# Swapping side chains on a nanobody against a PepSY-like protein

The target was the beta-lactamase-inhibitor-like PepSY-like domain-containing protein from Sporocytophaga myxococcoides.

Target sequence: MFLGFACSSNKTTVSSTQVPDEVVASFNRRYPDAKDATWKINNEGLYEVKFEDGAGKNRDVFYRGDGDLVRVDK

Starting nanobody, numbered sequentially along the chain: QVQLQESGGGLVQAGGSLRLSCAASGSISSIILTGWYRQAPGKLRELVAAISRSGKTFYADSVKGRFTISRDNAKNTVYLQMNSLKAEDTAVYYCNALVFLDETMTVYWGQGTQVTVSS

Predicted structure:
Amino acid sequence: MFLGFACSSNKTTVSSTQVPDEVVASFNRRYPDAKDATWKINNEGLYEVKFEDGAGKNRDVFYRGDGDLVRVDK
Amino acid sequence: QVQLQESGGGLVQAGGSLRLSCAASGSISSIILTGWYRQAPGKLRELVAAISRSGKTFYADSVKGRFTISRDNAKNTVYLQMNSLKAEDTAVYYCNALVFLDETMTVYWGQGTQVTVSS
Repeated sequence: MFLGFACSSNKTTVSSTQVPDEVVASFNRRYPDAKDATWKINNEGLYEVKFEDGAGKNRDVFYRGDGDLVRVDK
Repeated sequence: QVQLQESGGGLVQAGGSLRLSCAASGSISSIILTGWYRQAPGKLRELVAAISRSGKTFYADSVKGRFTISRDNAKNTVYLQMNSLKAEDTAVYYCNALVFLDETMTVYWGQGTQVTVSS
């Protein structure tokens, strides 16, 4: 029986060198108490970060590569 | 596993200068950004300046032209040179470091150093 191949699309974590300095700085400025932040690059080339904010709330926000915050899903 | 120790705060007259130091120890090779924040009584903590691993610098508008952030890699220390100080600069100054390790970004904070600007 053929195993179903799962395409690995959309499961892209990024290394520290793949997140632009402008994005890291903008994130730190807006969410200076963030915990457990993980980053992905979506199909539109946006930097998505999922994290726990200083109040313990799970957040999901999106940055353009120049550091502009362009979407807040939570 | 990063420890940050601020120093260099104190009392200074308006128009004067201070240099703050943020010495990092521990697993410092994974630091990707070091920043300075300040908090005055009754106010929110605000970014003052930051320096990235690549050496790119970022400043709040309120301090541009007066404050300079720099890094000495041999000493694992980030400096904030504060010139032309104003009463409005009075605050506790904190450094932080963003560490990117194992696909996770973690923030570490120092304990803070007081800067008081007398007019």

All structures and binding changes here came from a model's assessment of each variant's interface, and none was measured.

## CDR3 beside the target's Asn28

The first mutant was Leu98Val, at a binder leucine that rested against the target's Asn28. The change seemed to help predicted binding, and this mutant became the parent. Valine kept the same contact, so the contacts did not explain the gain, though its compact, beta-branched shape may have suited the base of CDR3.

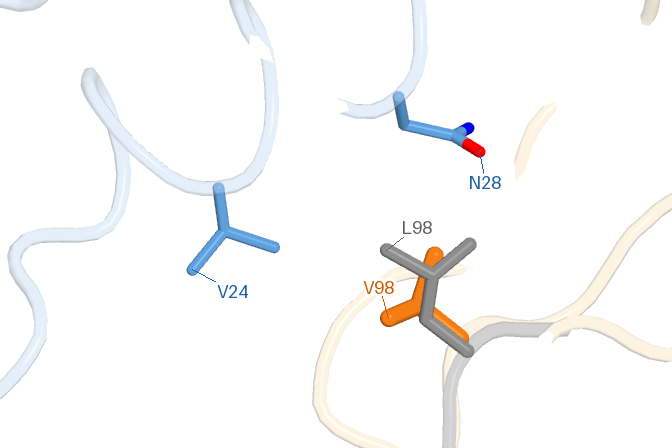
Leu98Val beside the target's Val24 and Asn28, with the old side chain gray, the new one orange and target residues blue. Throughout, dashed lines are the polar contacts of just the one model drawn; some don't hold up in repeat predictions, and the text doesn't count them.

Val98Pro replaced that new valine, still next to Asn28. Introduced into this binder, it was a setback for predicted binding. Proline also reached Asn28, and binder residues 104 to 106 picked up contacts with the target's Thr38, Asp36 and Lys35. Proline restricts the backbone and lacks an amide hydrogen, so it may have bent the loop unfavorably.

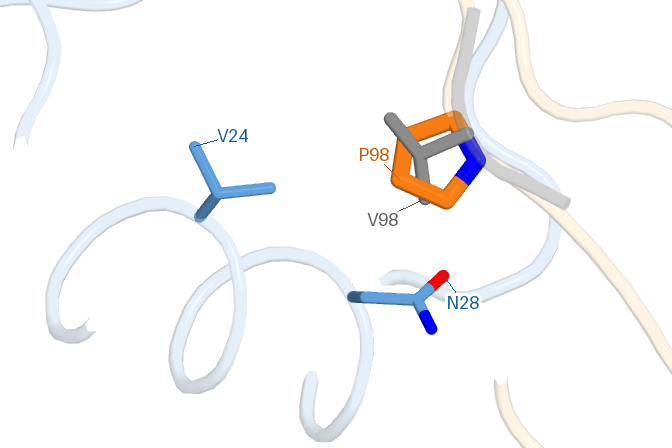
Val98Pro with the target's Val24 and Asn28.

## CDR2 and CDR3 along the target's residues 15 to 39

Ser52Arg + Arg53Gly + Ser54Thr rewrote a stretch of CDR2 where both serines hydrogen-bonded to the target's Asp21 and the arginine to its Ser16. With these swaps, the complex was expected to form far less readily, and the model could not place the binder reliably. Crowding at position 52 or loss of the arginine's bond could have been responsible.

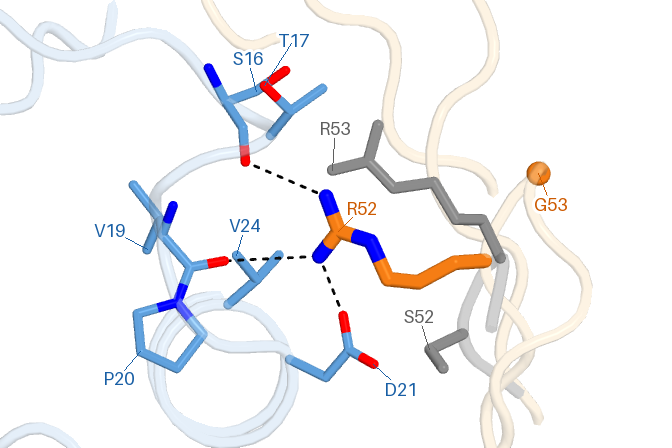
Ser52Arg and Arg53Gly near the target's Ser16, Thr17 and Asp21.

Phe100Leu changed a binder ring that lay against the target's Ser15, Ser16 and Trp39. The predicted outcome was a loss of affinity. Leucine touched Val19 instead, and the binder's Thr104 left the target's Asp36. The smaller side chain probably could not cover the surface that the flat ring had spanned.

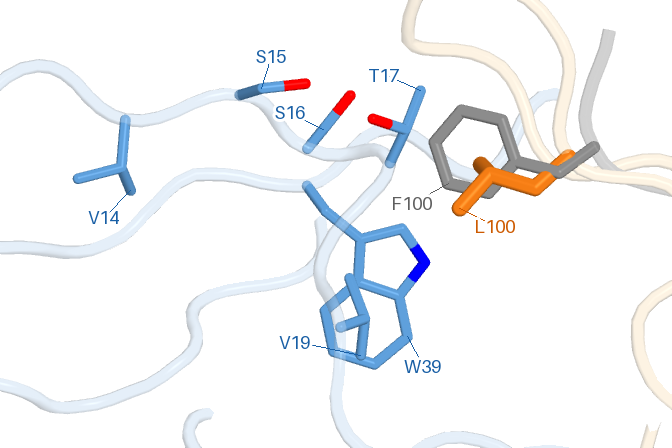
Phe100Leu among the target's Ser15, Ser16, Val19 and Trp39.

Ser52Lys + Phe58Leu + Thr104Asp altered the serine bonded to the target's Asp21, a ring lying across Asp21, Glu22 and Ala25, and the threonine beside Asp36. By the model's estimate, this was likely a major setback, and no dependable arrangement of the complex emerged. A long lysine, a missing ring and an acid placed near another acid were all plausible causes.

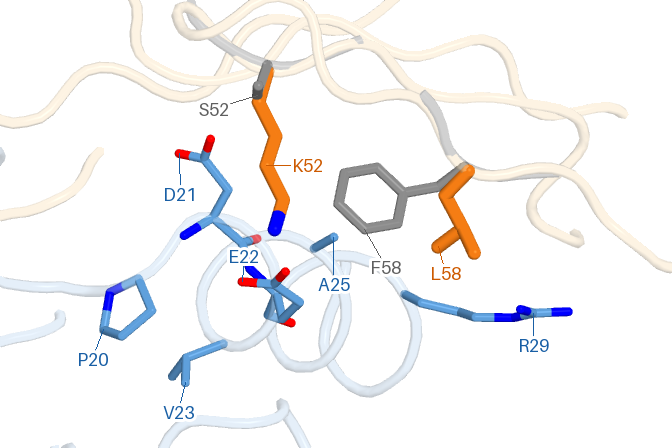
Phe58Leu and Ser52Lys laid onto the parent's pose, near the target's Asp21, Glu22 and Ala25.

## CDR3 and CDR1 around the target's Val24 and Pro32

Val107Ile enlarged a binder residue that only grazed the target's Asn28, Pro32 and Ala34. The model rated it affinity-neutral, so the parent stayed. Isoleucine settled against Pro32, while the binder's Tyr37 and Val98 gained contact with the target's Asn28 and Val24, respectively. Extra contact at this edge apparently counted for little.

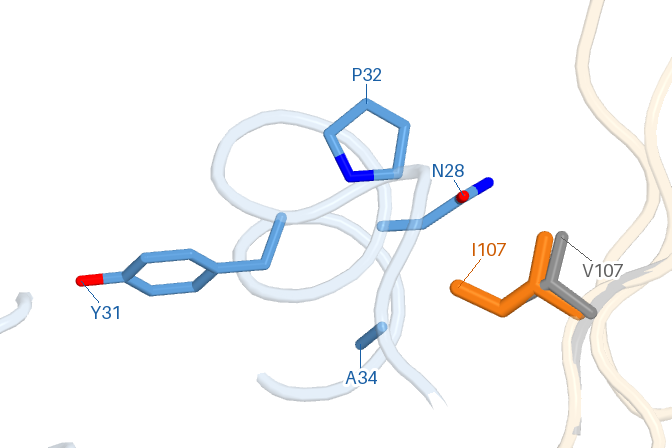
Val107Ile near the target's Asn28, Pro32 and Ala34.

Ile32Val + Phe100Leu + Val107Ile combined the Phe100 and Val107 swaps with trimming an isoleucine that leaned on the target's Val24. Together they seemed to do little to predicted binding. Val32 still met Val24, Leu100 met Val19, and Ile107 made only glancing contact.

The binder's Glu103 gained a backbone hydrogen bond with the target's Trp39, which may have offset the missing ring. The cost of Phe100Leu thus appeared to depend on its company.

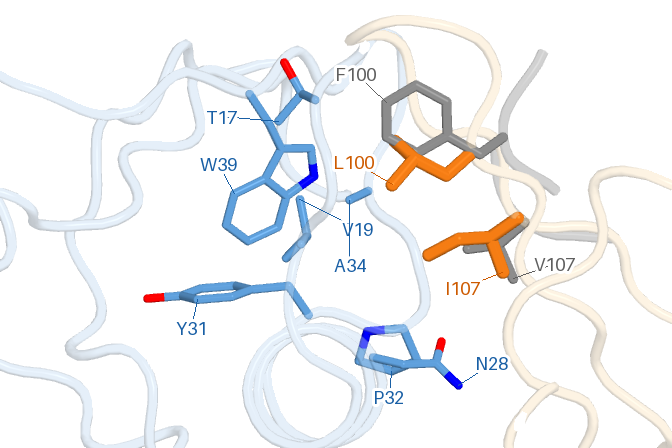
Phe100Leu and Val107Ile with the target's Val19, Trp39, Asn28 and Pro32.

## The face of the target's helix, from Asp21 to Asn28

Leu33Tyr + Phe58Val + Phe100Ser changed a leucine nestled against the target's Val24, Ala25 and Asn28, the ring over Asp21, Glu22 and Ala25, and the ring by Trp39. In this binder, the trio was a severe setback for predicted binding, leaving the docking uncertain. Two broad hydrophobic surfaces had shrunk while a bulkier residue faced the helix, and their effects could not be separated.

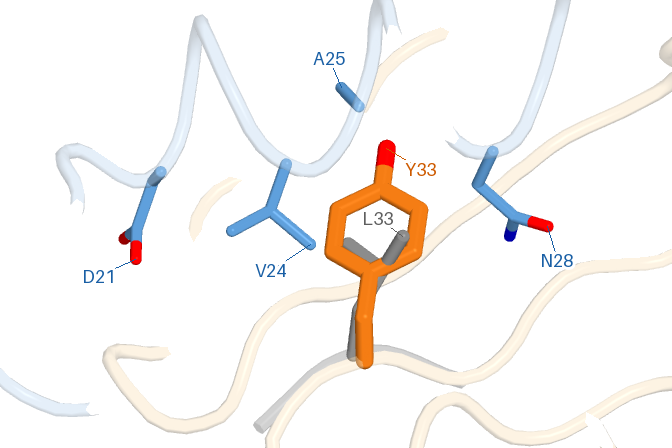
Leu33Tyr facing the target's Val24, Ala25 and Asn28.

Phe58Leu was then made alone, at the ring covering the target's Asp21, Glu22 and Ala25. The complex was predicted to form much less readily. Leucine merely brushed Ala25 and lost both acidic residues. A broad ring likely suited this spot because it could lie over the small alanine and the carbon portions of its neighbors. This swap might have been enough to undermine the earlier triple mutant that contained it.

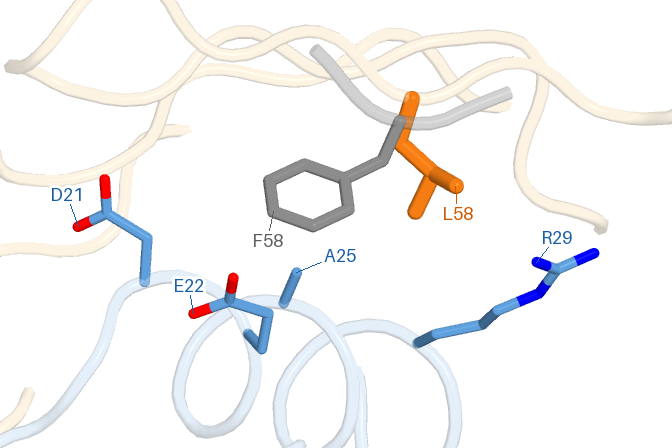
Phe58Leu with the target's Asp21, Glu22, Ala25 and Arg29.

Ser54Thr added a methyl group to a binder serine that hydrogen-bonded to the target's Asp21. The prediction was essentially no change in affinity. Threonine made the same bond, presumably because it kept the hydroxyl and had room for the methyl. That pointed to positions 52 and 53 as the likelier trouble in the earlier CDR2 triple mutant.

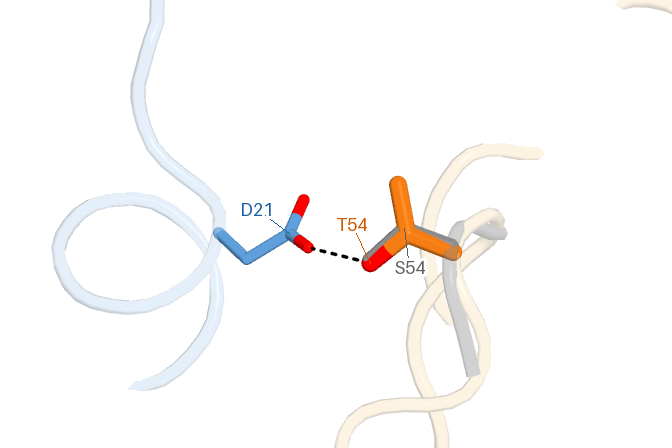
Ser54Thr beside the target's Asp21.

## The loops around the target's Val14 to Asp21

Ile32Val + Ser54Arg + Glu103Ser changed the isoleucine on the target's Val24, the serine bonded to Asp21, and a glutamate that in this parent only skimmed Ala37 and Thr38. The set was likely an improvement in modelled binding, and it became the new parent.

Arg54 lay against Asp21, formed a salt bridge with it and hydrogen-bonded to the backbone of the target's Thr17. Ser103 made backbone-to-backbone bonds with the target's Val14 and Trp39, plus a further bond to Val14's backbone. Val32 had only faint contact with Ser16 and Val24, and the binder's Thr104 left Asp36. Charge pairing and a better-seated CDR3 were both reasonable explanations, but no swap was tested alone.

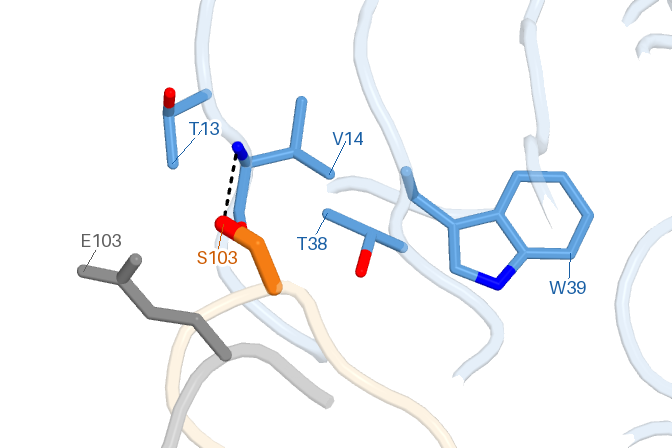
Glu103Ser with the target's Thr13, Val14, Thr38 and Trp39.

Asp102Gly removed a binder side chain that scarcely reached the target's Val14. The model classed it as affinity-reducing. Glycine gained a backbone bond with the target's Ser16, but the binder's Arg53 lost its bond to that residue, Ser103 lost its backbone pairing with Val14, and Leu33 left Asn28. The aspartate may have mattered mainly by shaping a loop that glycine made more flexible.

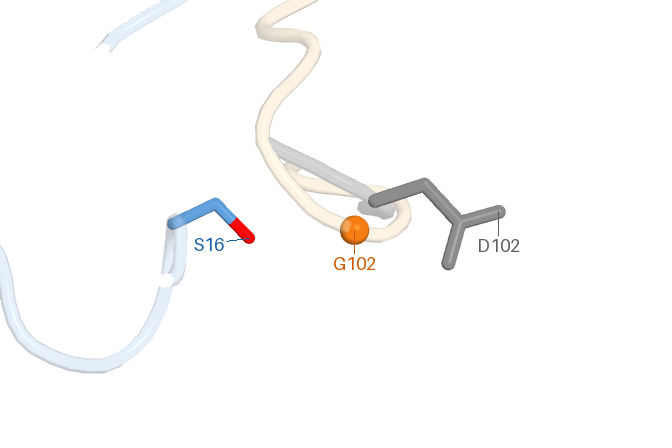
Asp102Gly next to the target's Ser16.

Ile28Thr + Phe100Leu + Asp102Gly changed a binder isoleucine with no lasting target contact, the aspartate near Val14, and the ring that now spanned the target's Val14, Ser15, Ser16, Val19 and Trp39. The combination seemed to hurt predicted binding.

Thr28 stayed clear of the target, Leu100 kept only Val19, and Gly102 hovered near Val14 to Ser16. The bonds from Arg53 to Ser16 and from Ser103 to Val14 disappeared, suggesting that the loop had shifted.

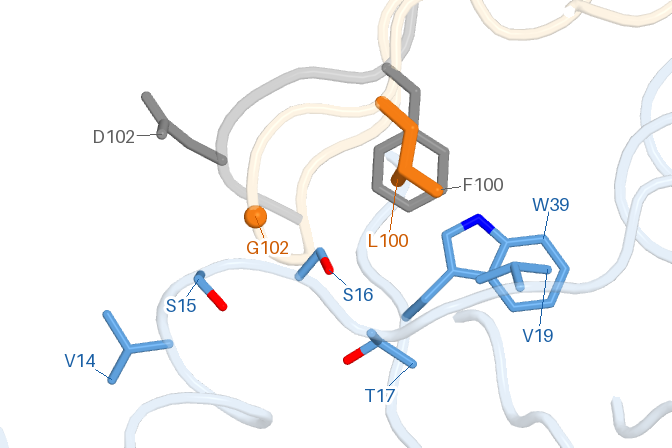
Phe100Leu and Asp102Gly near the target's Val14, Ser16, Val19 and Trp39.

Val32Met + Arg53Gly + Phe58Leu altered a valine lightly touching the target's Ser16 and Val24, the arginine bonded to Ser16, and the ring on Asp21, Glu22 and Ala25. Brought into this parent, they were a large setback for computed binding, with no trustworthy placement of the binder. Phe58Leu had been very costly alone and was the obvious suspect, though the others may have contributed.

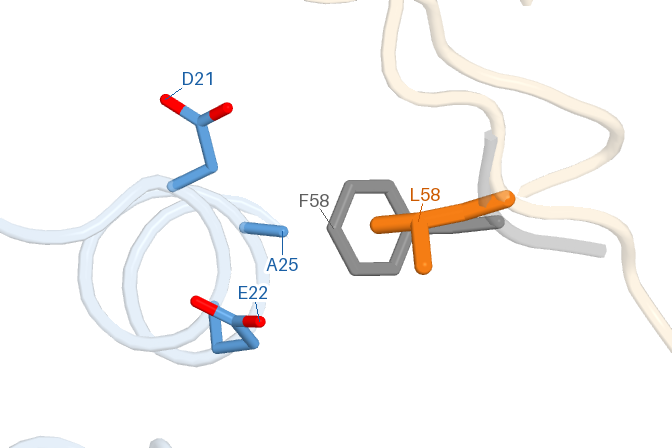
Phe58Leu over the target's Asp21, Glu22 and Ala25.

## CDR3 from tip to base

Phe100Leu was next made alone in the new parent, at the ring reaching from the target's Val14 to Trp39. The complex was expected to form less readily. Leucine touched Ser16 and Val19 and bonded to Ser16 through its backbone, but lost Val14, Ser15 and Trp39. The Arg53 bond to Ser16 and the Ser103 backbone pairing with Val14 also went, so the ring probably helped position its neighbors.

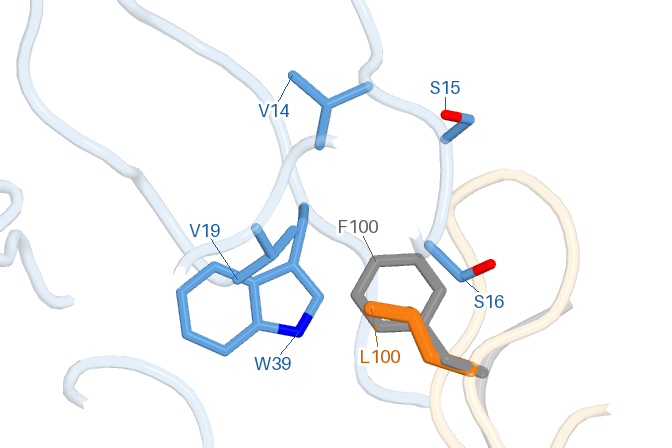
Phe100Leu with the target's Val14, Ser15, Ser16, Val19 and Trp39.

Val98Pro was also repeated in this parent, where the valine still sat against the target's Asn28. The predicted outcome was a large loss of affinity. Proline kept that contact and the binder's Met105 gained one with the target's Ala37. However, Leu33 left Asn28, Arg53 lost Ser16, and Ser103 lost its backbone pairing with Val14. A constraint at the loop's base seemed to have spread across the interface.

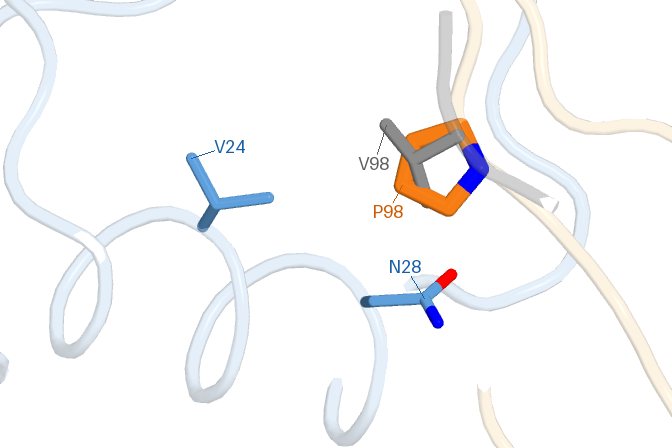
Val98Pro in the newer parent, beside the target's Val24 and Asn28.

## Binder positions in and around CDR2

Leu33Thr + Ser52Thr + Asn96Val changed the leucine against the target's Val24, Ala25 and Asn28, the serine bonded to Asp21, and an asparagine hydrogen-bonded to Asn28. This was likely a heavy setback for predicted binding, and the model found no convincing way to seat the binder. Valine could not make the asparagine's side-chain bond, and threonines may have fitted poorly against the helix, but the blame could not be divided.

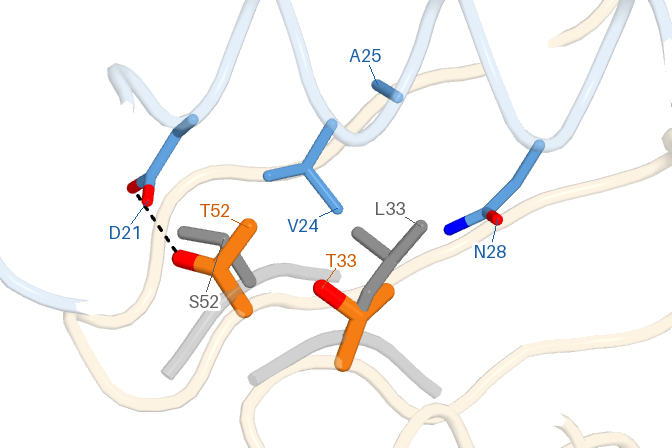
Leu33Thr and Ser52Thr near the target's Asp21, Val24, Ala25 and Asn28.

Thr57Glu put a charge at a binder position that had no consistent contact with the target. It came out affinity-neutral in the model and was not kept. Glutamate made no steady contact either, probably because this side chain pointed away from the interface.

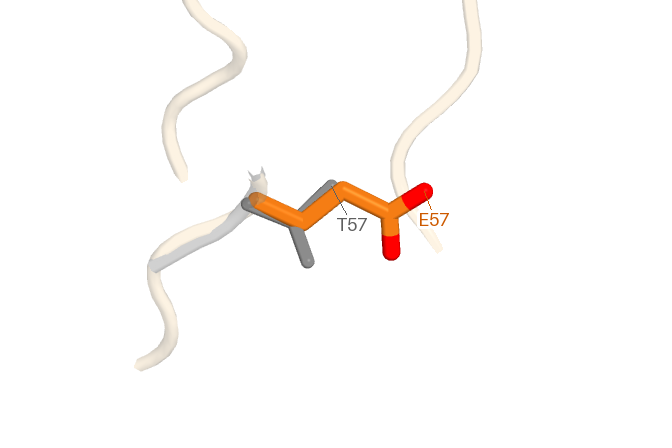
Thr57Glu, with no target residue close enough to be drawn.

## What this target wants from a binder

The best design carried Ile32Val + Ser54Arg + Leu98Val + Glu103Ser. Its predicted binding was far better than that of the starting nanobody, and its interface was modelled with confidence.

Its sequence: QVQLQESGGGLVQAGGSLRLSCAASGSISSIVLTGWYRQAPGKLRELVAAISRRGKTFYADSVKGRFTISRDNAKNTVYLQMNSLKAEDTAVYYCNAVVFLDSTMTVYWGQGTQVTVSS

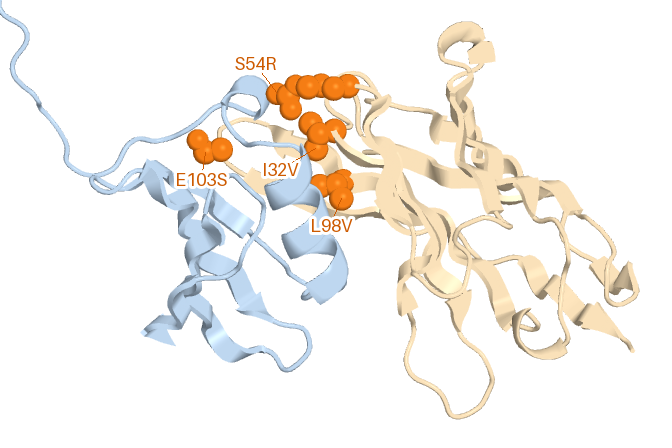
The whole final complex, with the target pale blue, the binder pale orange and the side chains that differ from the start as orange spheres.

The predictions favored two aromatic anchors on the binder: Phe58 across the target's Asp21, Glu22 and Ala25, and Phe100 between its Val14 to Val19 stretch and Trp39. Leucine was a very poor substitute at 58 and usually a poor one at 100.

Facing the target's acidic Asp21 and Glu22, the favored design offered hydrogen-bond donors and positive charge through Ser52, Arg54 and Lys56, with Arg53 reaching Ser16. Around the target's Asn28, it placed hydrophobic Leu33 and compact Val98 alongside the polar groups of Tyr37 and Asn96. Every mutant that changed binder position 33, 52, 53 or 96 fared far worse in the model, though always alongside other swaps.

In CDR3, Ser103 paired with the target's backbone at Val14 and Trp39, while Met105 lay against Phe27 and Trp39. The binder's framework Arg45, Leu47 and Trp109 met the target's Asp33, Arg29 and Pro32, respectively, but were never varied.

The predictions argued against shrinking either aromatic anchor, or disturbing CDR3 with proline at 98 or glycine at 102. The swaps tried at binder positions 57 and 107 made little predicted difference.